Recognizing an exposed strand on a DUF3090 protein

An exposed β-strand offers backbone hydrogen bonds to almost any chain that can lie beside it, but water offers much the same in return. A partner must therefore also fit the surrounding side chains, covering nonpolar surface without stranding charges. A DUF3090 domain-containing protein from Chloroflexota poses this problem, here for a 92-residue minibinder. All structures are modeled, and every binding outcome is a prediction drawn from them, not a measurement.

Target sequence: MPNRAIDLNPVSRVTVGAIGEPGRRTFYIQARKGSELVTLICEKEQVSALCLALQQWLDELRVKYPKGANFVRLNTDMELEQPFTPIFRVGQMGLGYDEKNDLIVLVLTELLPEDVDQDKATTIRLFCSRAQIDAFSRHGMEVVAKGRPICPLCGKPMDPEGNVEGFCPRRNGHADEIIFA

Starting binder: MRKWLPVSTRFRFKDKNGKPRRATASLFPGKKGGKPNVEVRVLVRDDDDGEPEEIELTEEEKKELLDAASDEKLTLNDTFKLLVKIVKKHLQ

A model of the two together, with the target as the first chain:
């Protein structure tokens, strides 16, 4: 059977959220196109990595494709919509760019058991505007940090006493830009 | 601008002692000092629950990933397959 691919192009809404008690929260990525609602379950680390990568991607797009850089920042409701029934648990996350339409593509692939043919994994591609990704990534960072406030200087979570572990004024001091060789 | 960017993969495996483990690998290809670079974060934990352990890849493993991330012939899925292979080899 061929690889299953589902495209929401473009999404009318994309968000991220978490449900549950601190330390035991379940994370979801959710997108809508028209009447179709897609909910995917994922891990805190995946959301954190995705949101950080998206911020870097937006910076790269602002430089490389500046015509789209002047978007209006969205102030939409980012809460998860019921039902929370996920289609699948995310195993792999990647990003793409639809240059023709200036859309950022979230490529989200199903987590399958190790003993299953990995080529059978379902992939969902969410085609999002820069404004949607800006809102998504900012909200996702807040969701990841929920239960611990965010340091206004470095953006890292603080412990209950207000201290930041390994204080860092730079969020992305590891790499200057994302590589496209 | 690269057409695809690998961000994260999560997979289960059995370590060298046969114990089930779970890995989350995050990849950030970029530049440092004008030269191609890659940041890789690998978190490993017991499959049920536990504190994750961060694993450092060797410079050789990082170079292999950087080469794959720079290869225009590889798809996103190809890059993830290689990432999983490298991480498993390091941990098994």
């Amino acid at each position: 059977m061929p690889n299953r691919a589902i495209d929401l192009n473009p999404v009318s809404r994309v968000t991220v959220g978490a449900i549950g008690e601190p330390g035991r929260r379940t994370f979801y990525i959710q997108a809508r196109k028209g009447s179709e609602l897609v909910t995917l379950i994922c891990e805190k680390e995946q959301v954190s990595a995705l949101c950080l990568a998206l911020q870097q991607w937006l910076d790269e797009l602002r430089v490389k494709y500046p015509k789209g850089a002047n978007f209006v920042r969205l102030n939409t409701d980012m809460e998860l919509e019921q039902p929370f029934t996920p289609i699948f648990r995310v195993g792999q996350m990647g990003l793409g760019y639809d240059e023709k339409n200036d859309l950022i593509v979230l490529v989200l692939t199903e987590l399958l058991p190790e003993d299953v043919d990995q080529d059978k994994a379902t992939t969902i591609r969410l085609f999002c505007s820069r404004a949607q990704i800006d809102a998504f990534s900012r909200h996702g960072m807040e969701v990841v940090a929920k239960g611990r406030p965010i340091c206004p200087l470095c953006g890292k979570p603080m412990d209950p006493e207000g201290n930041v572990e390994g204080f860092c004024p730079r969020r992305n001091g590891h790499a200057d830009e994302i590589i496209f060789a | 601008m690269r057409k695809w960017l690998p961000v994260s993969t999560r997979f289960r495996f059995k370590d060298k002692n046969g114990k089930p483990r779970r890995a989350t690998a995050s990849l950030f290809p970029g530049k440092k000092g004008g030269k191609p670079n890659v940041e890789v974060r690998v978190l490993v934990r017991d499959d049920d629950d536990g504190e994750p352990e961060e694993i450092e890849l060797t410079e050789e493993e990082k170079k292999e990933l950087l080469d794959a991330a720079s290869d225009e012939k590889l798809t996103l899925n190809d890059t993830f397959k290689l990432l999983v292979k490298i991480v498993k080899k390091h941990l098994q």

In the starting model, L5, V7, S8 and R10 of the binder's first strand form backbone hydrogen bonds with target L95, M93 and G91. Binder V7 nestles among target A49, L50, A53, M93, G94 and L95, while the binder's second helix rests against the target's sheet. Salt bridges reach target E43, E45 and E114. Each mutant is compared with the parent sequence, the best design up to that point.

The mutant E39D/E72I/F80W alters two binder residues that lack steady target contacts, in the third strand and a loop, along with F80, which lies in the second helix against target Q92 and M93. It is disfavored by the calculation. No reliable pose emerges, so the loss cannot be traced to a contact or a single substitution.

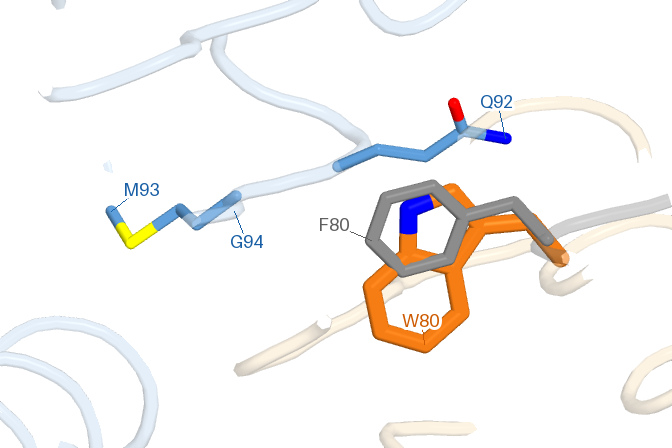
F80W near target Q92, M93 and G94, with the old side chain gray, the new one orange and target residues blue. Throughout, dashed lines are the polar contacts of just the one model drawn; the text follows the consensus of the predictions, so the two can differ.

D48E lengthens an acidic loop residue that has no lasting contact with the target. The substitution is predicted to be harmless but no real help, and the parent sequence stands. The glutamate finds no partner either, which probably explains the indifference.

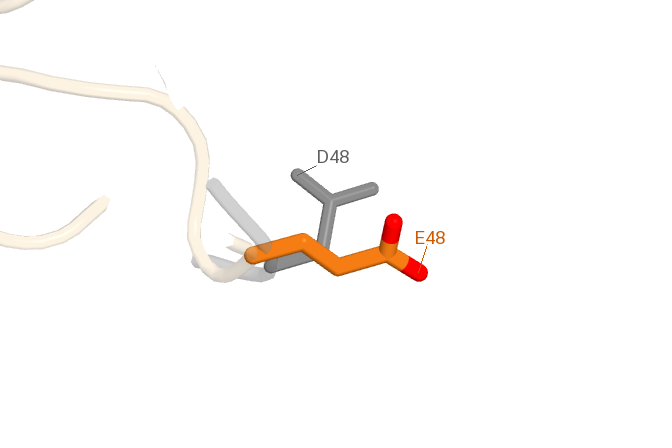
D48E, with no target residue close enough to draw.

In W4V/R12D/N77K, the loop tryptophan being replaced rests on target G96 and V107, the first-strand arginine grazes target L111 and E114, and the second-helix asparagine brushes target Q92. The result is a large predicted gain, and this mutant becomes the parent sequence. The pose shifts: V4 settles against target G94, L95 and V107, K77 forms a salt bridge with target D119, and binder M1 leaves target W57 and L61. D12 approaches target E114 despite their like charges. A compact nonpolar group and a new ion pair may both help, but their contributions cannot be separated.

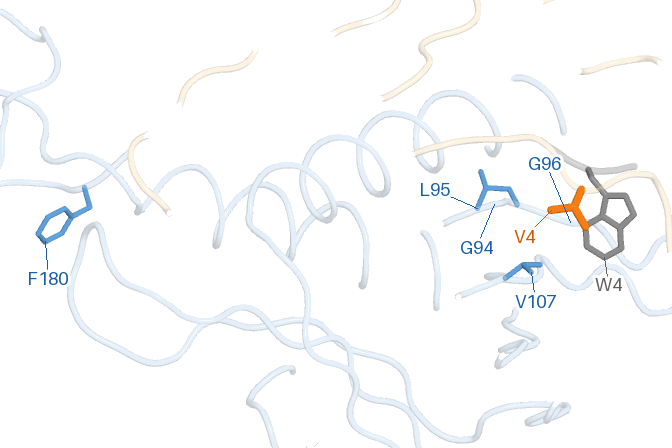
W4V among target G94, L95, G96, V107 and F180.

R45Y replaces a third-strand arginine that originally paired with target E45 but has no steady contact in the current parent sequence. It is predicted to boost binding and is carried forward. The tyrosine donates a hydrogen bond to target E45, and with another shift in pose, binder S8 meets target Q46 while binder T9 touches target Q92 and hydrogen-bonds to the backbone of target G91. A rigid ring may hold a donor in place better than a flexible arginine does.

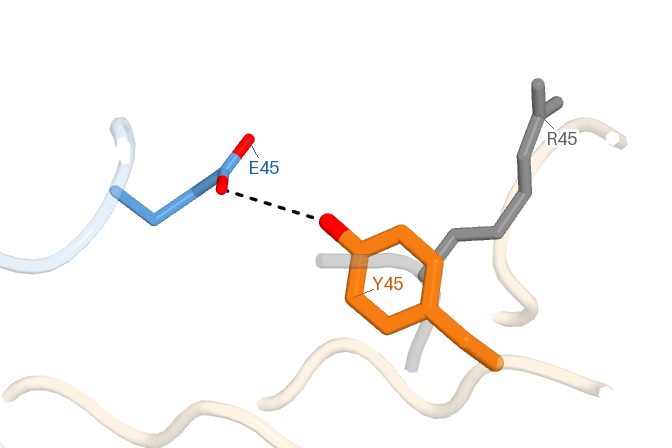
R45Y beside target E45.

R2V/K14D/R22K changes three basic residues. Loop residue R2 pairs with target E99, first-strand K14 skims target E114, and second-strand R22 pairs with target E43. The calculation strongly disfavors the combination. K22 preserves its salt bridge, and V2 contacts target Y97 and bonds to its backbone, but the E99 pairing is gone and D14 has no steady partner. Losing positive charge near acidic target residues is a plausible cause, though no substitution is tested alone.

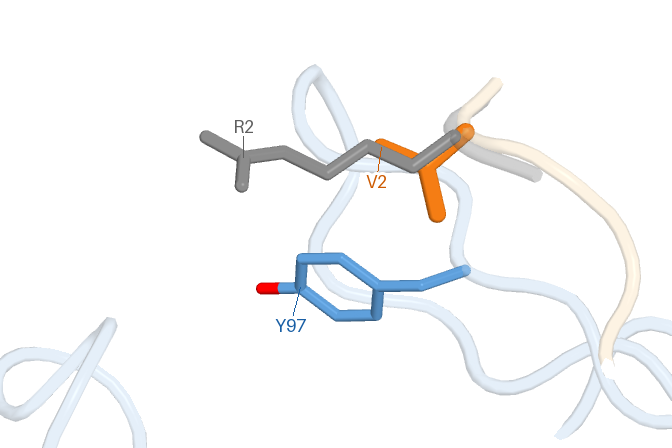
R2V near target Y97, with the old binder laid onto the new pose.

L43Y puts a phenol in place of the third-strand leucine that leans on target E45. A large predicted loss follows. The tyrosine still touches E45, but binder T9 loses its hold on target G91 and Q92. The larger ring may disturb the alignment of the paired strands.

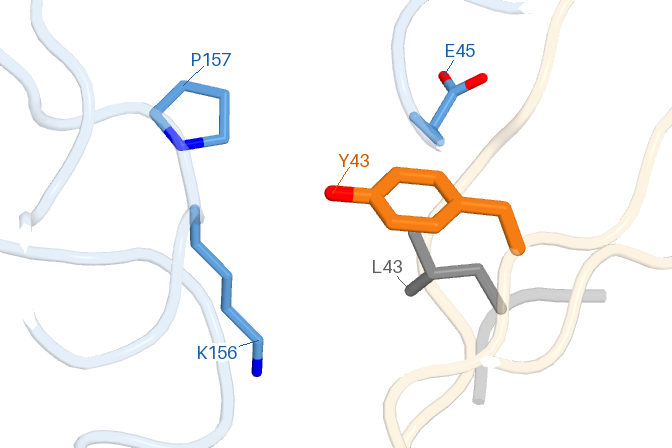
L43Y near target E45, K156 and P157, with the old binder laid onto the new pose.

F80L exchanges the helix phenylalanine, now resting on target Q92, for a smaller hydrocarbon. This is predicted to diminish binding sharply. Leucine still reaches Q92, yet binder T9, R10 and T24 lose contacts with target G91, R89 and E43, respectively. The phenyl ring may act as a spacer that seats the rest of the interface.

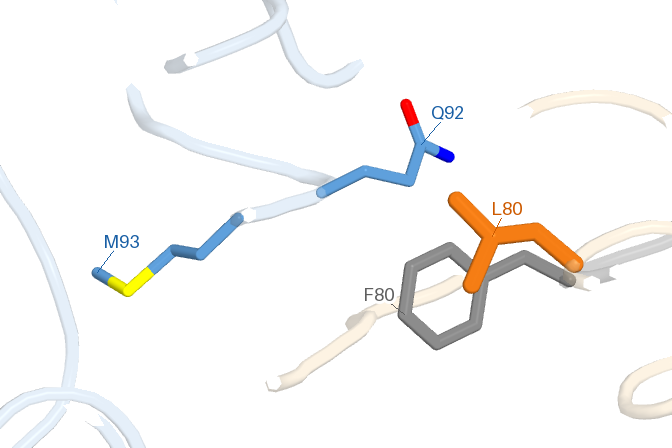
F80L beside target Q92 and M93.

F80N replaces the same ring on target Q92 with a small amide. It is predicted to be harmful, though less so than leucine. Asparagine keeps the contact, and binder L76 gains a backbone hydrogen bond to Q92, but binder T9 disengages and V7 parts from target L50. Since the polar replacement fares better than the aliphatic one, phenylalanine's shape seems to matter more than hydrophobicity alone.

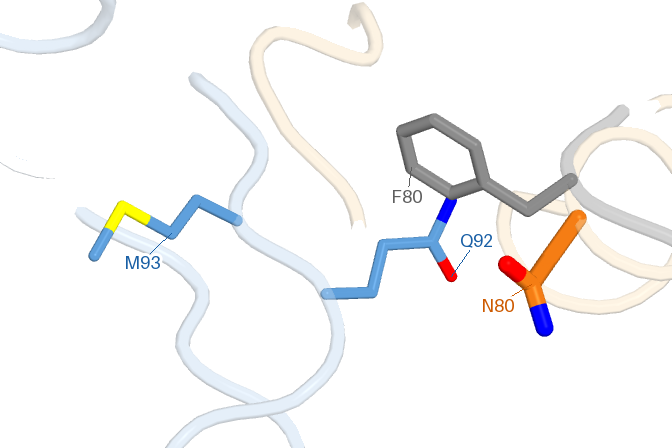
F80N beside target Q92 and M93.

V7N/S8F/L76Y changes the valine in the target's nonpolar hollow, the neighboring serine on target Q46, and the helix leucine over target G94. The predicted loss is large. The binder adopts a different pose in which N7 and Y76 have no steady contacts, F8 touches Q46, and positions 7 and 8 no longer pair with the backbone of target M93. The cost of burying an amide in the hollow is a likely factor, although either new ring could contribute.

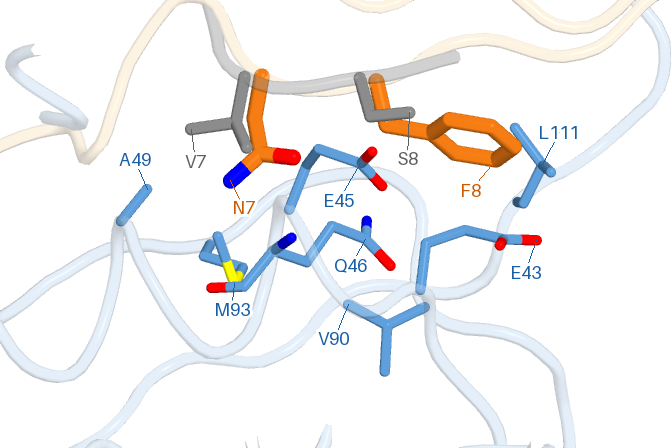
V7N/S8F near target Q46, A49 and M93, with the old binder laid onto the new pose.

V4T swaps a methyl for a hydroxyl on the residue lying against target G94, L95 and V107. The mutant is disfavored by the calculation. In a shifted pose, threonine only grazes target W57, L95 and G96, and binder T9 and K77 lose hydrogen bonds, although binder R41 gains a salt bridge to target E45. Because valine and threonine are similar in size, polarity is the probable liability.

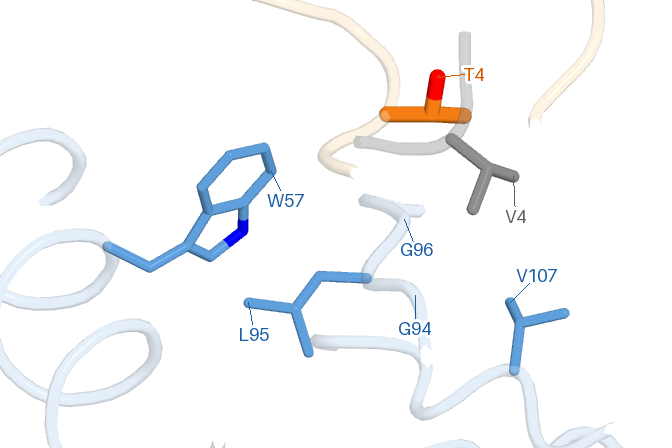
V4T among target W57, G94, L95, G96 and V107.

In S8A/D12Y/S70E, the original S8 touches target Q46 and pairs with the backbone of target M93, D12 lightly contacts target L111 and E114, and first-helix S70 has no steady partner. Together the substitutions are predicted to diminish binding. A8 retains the backbone pairing and Y12 lies against L111, but binder T9 loses its bond to target G91 and binder T24 leaves target E43. The added nonpolar contact apparently fails to compensate, and no one substitution can be blamed.

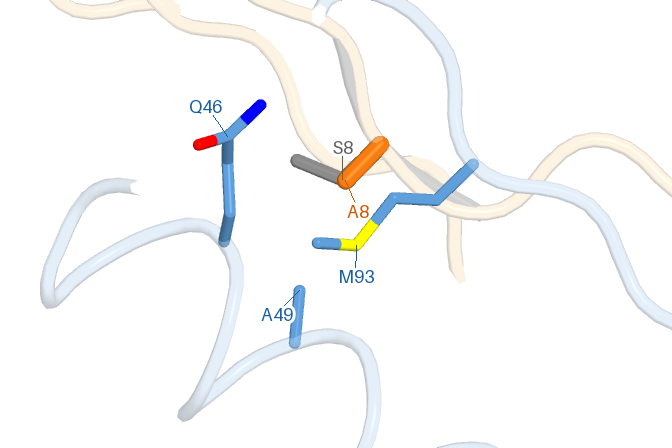
S8A near target Q46, A49 and M93.

T24I replaces a second-strand threonine that lies against target E43. The calculation favors it, and it joins the parent sequence. Isoleucine spans target E43 and E45, perhaps by covering their methylene groups, since even glutamate has a nonpolar stem. Elsewhere, binder R2 gains a backbone bond with target Y97, while K77 loses its bond to the backbone of target Q118.

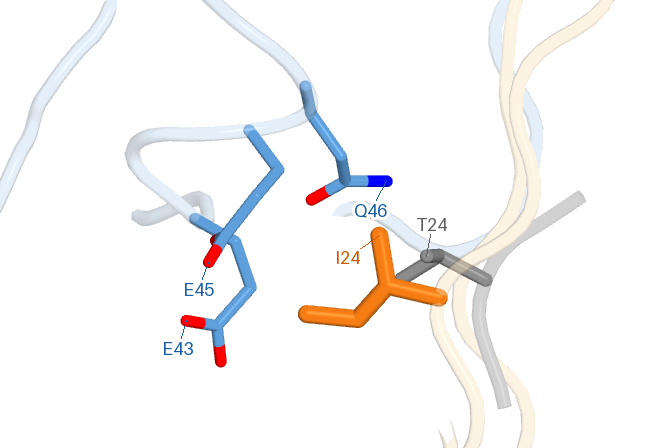
T24I beside target E43, E45 and Q46.

I24H substitutes an imidazole for the isoleucine across those glutamates. It is predicted to be very harmful. Histidine touches both, but despite some gains elsewhere, binder V7, S8 and R10 lose contact with target A49, Q46 and R89, respectively. A flat, polar ring may fit here less well than β-branched threonine or isoleucine.

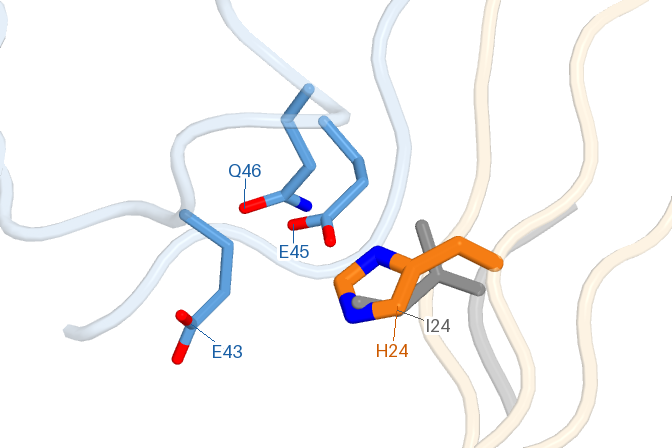
I24H beside target E43, E45 and Q46.

D12N neutralizes the aspartate at the fringe of target L111 and E114. The outcome is a predicted loss. Asparagine makes the same glancing contacts, and binder F28 and P29 even gain interactions with target L52 and Q56. The contacts do not explain this result.

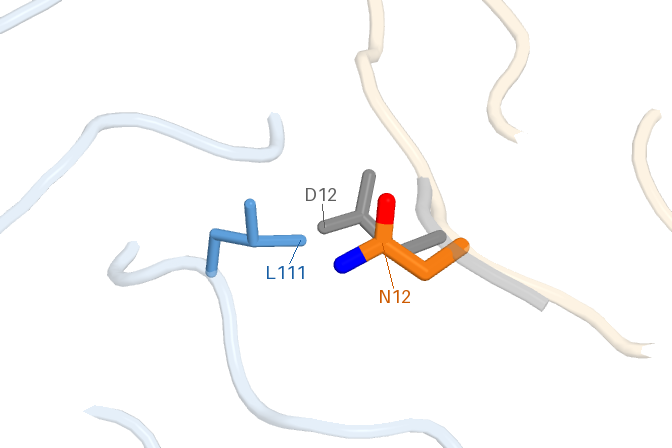
D12N near target L111.

R10W/E54S/L76H replaces an arginine that pairs with target E43 and lies against target R89 and L111, a fourth-strand glutamate without steady contacts, and the leucine over target G94. The mutant is heavily disfavored by the calculation. W10 keeps the backbone bond to target G91 but cannot form the salt bridge, and H76 merely brushes target G94 and V107. Binder V7, S8 and T9 also lose contacts. The missing ion pair and looser helix packing may both contribute.

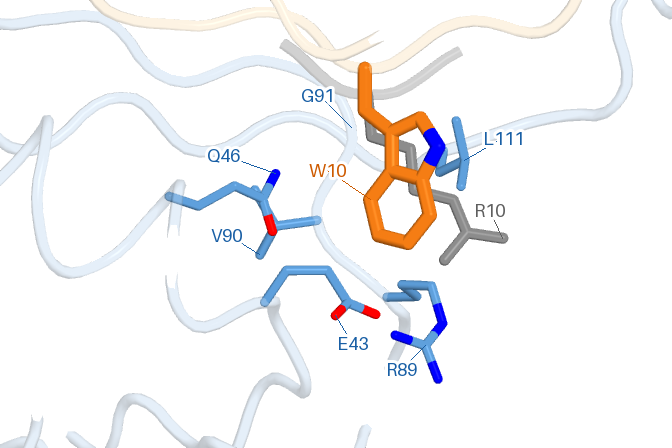
R10W among target E43, R89, G91 and L111.

The best design overall is W4V/R12D/T24I/R45Y/N77K, a large predicted gain over the start, with a confidently modeled interface.

Final binder: MRKVLPVSTRFDFKDKNGKPRRAIASLFPGKKGGKPNVEVRVLVYDDDDGEPEEIELTEEEKKELLDAASDEKLTLKDTFKLLVKIVKKHLQ

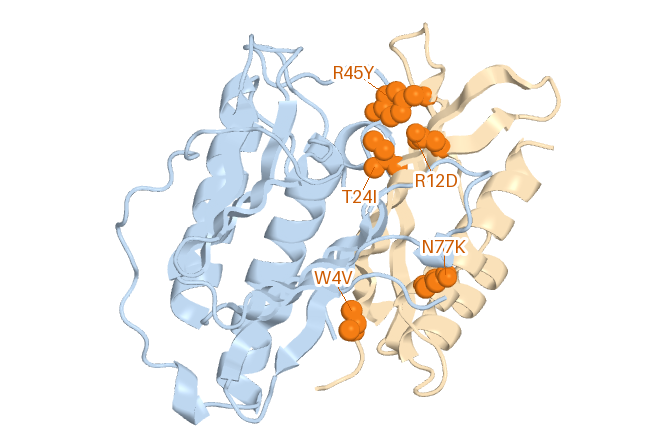
The final complex, with the target pale blue, the binder pale orange and side chains that differ from the start as orange spheres.

For this target, the predictions favor a binder strand whose positions 5, 7, 8 and 10 pair with the target backbone from G91 to L95, supported by compact nonpolar side chains at binder positions 4 and 7. Around target E43 and E45, they favor isoleucine at binder position 24, leucine at 43 and a hydrogen-bonding tyrosine at 45, with arginine retained at 10. In the binder's second helix, phenylalanine at 80 is preferred over target Q92. Leucine at 76 covers target G94, and lysines at 77 and 88 pair with target D119 and E114, though their individual worth is untested. Aspartate is preferred to asparagine at binder position 12, for unclear reasons. The predictions argue against polar groups at binder position 4 and probably 7, histidine at 24, tyrosine at 43 and smaller residues at 80. Several of these keep their local contact while loosening the binder's first strand, so a side chain is best judged by its effect on the whole modeled interface.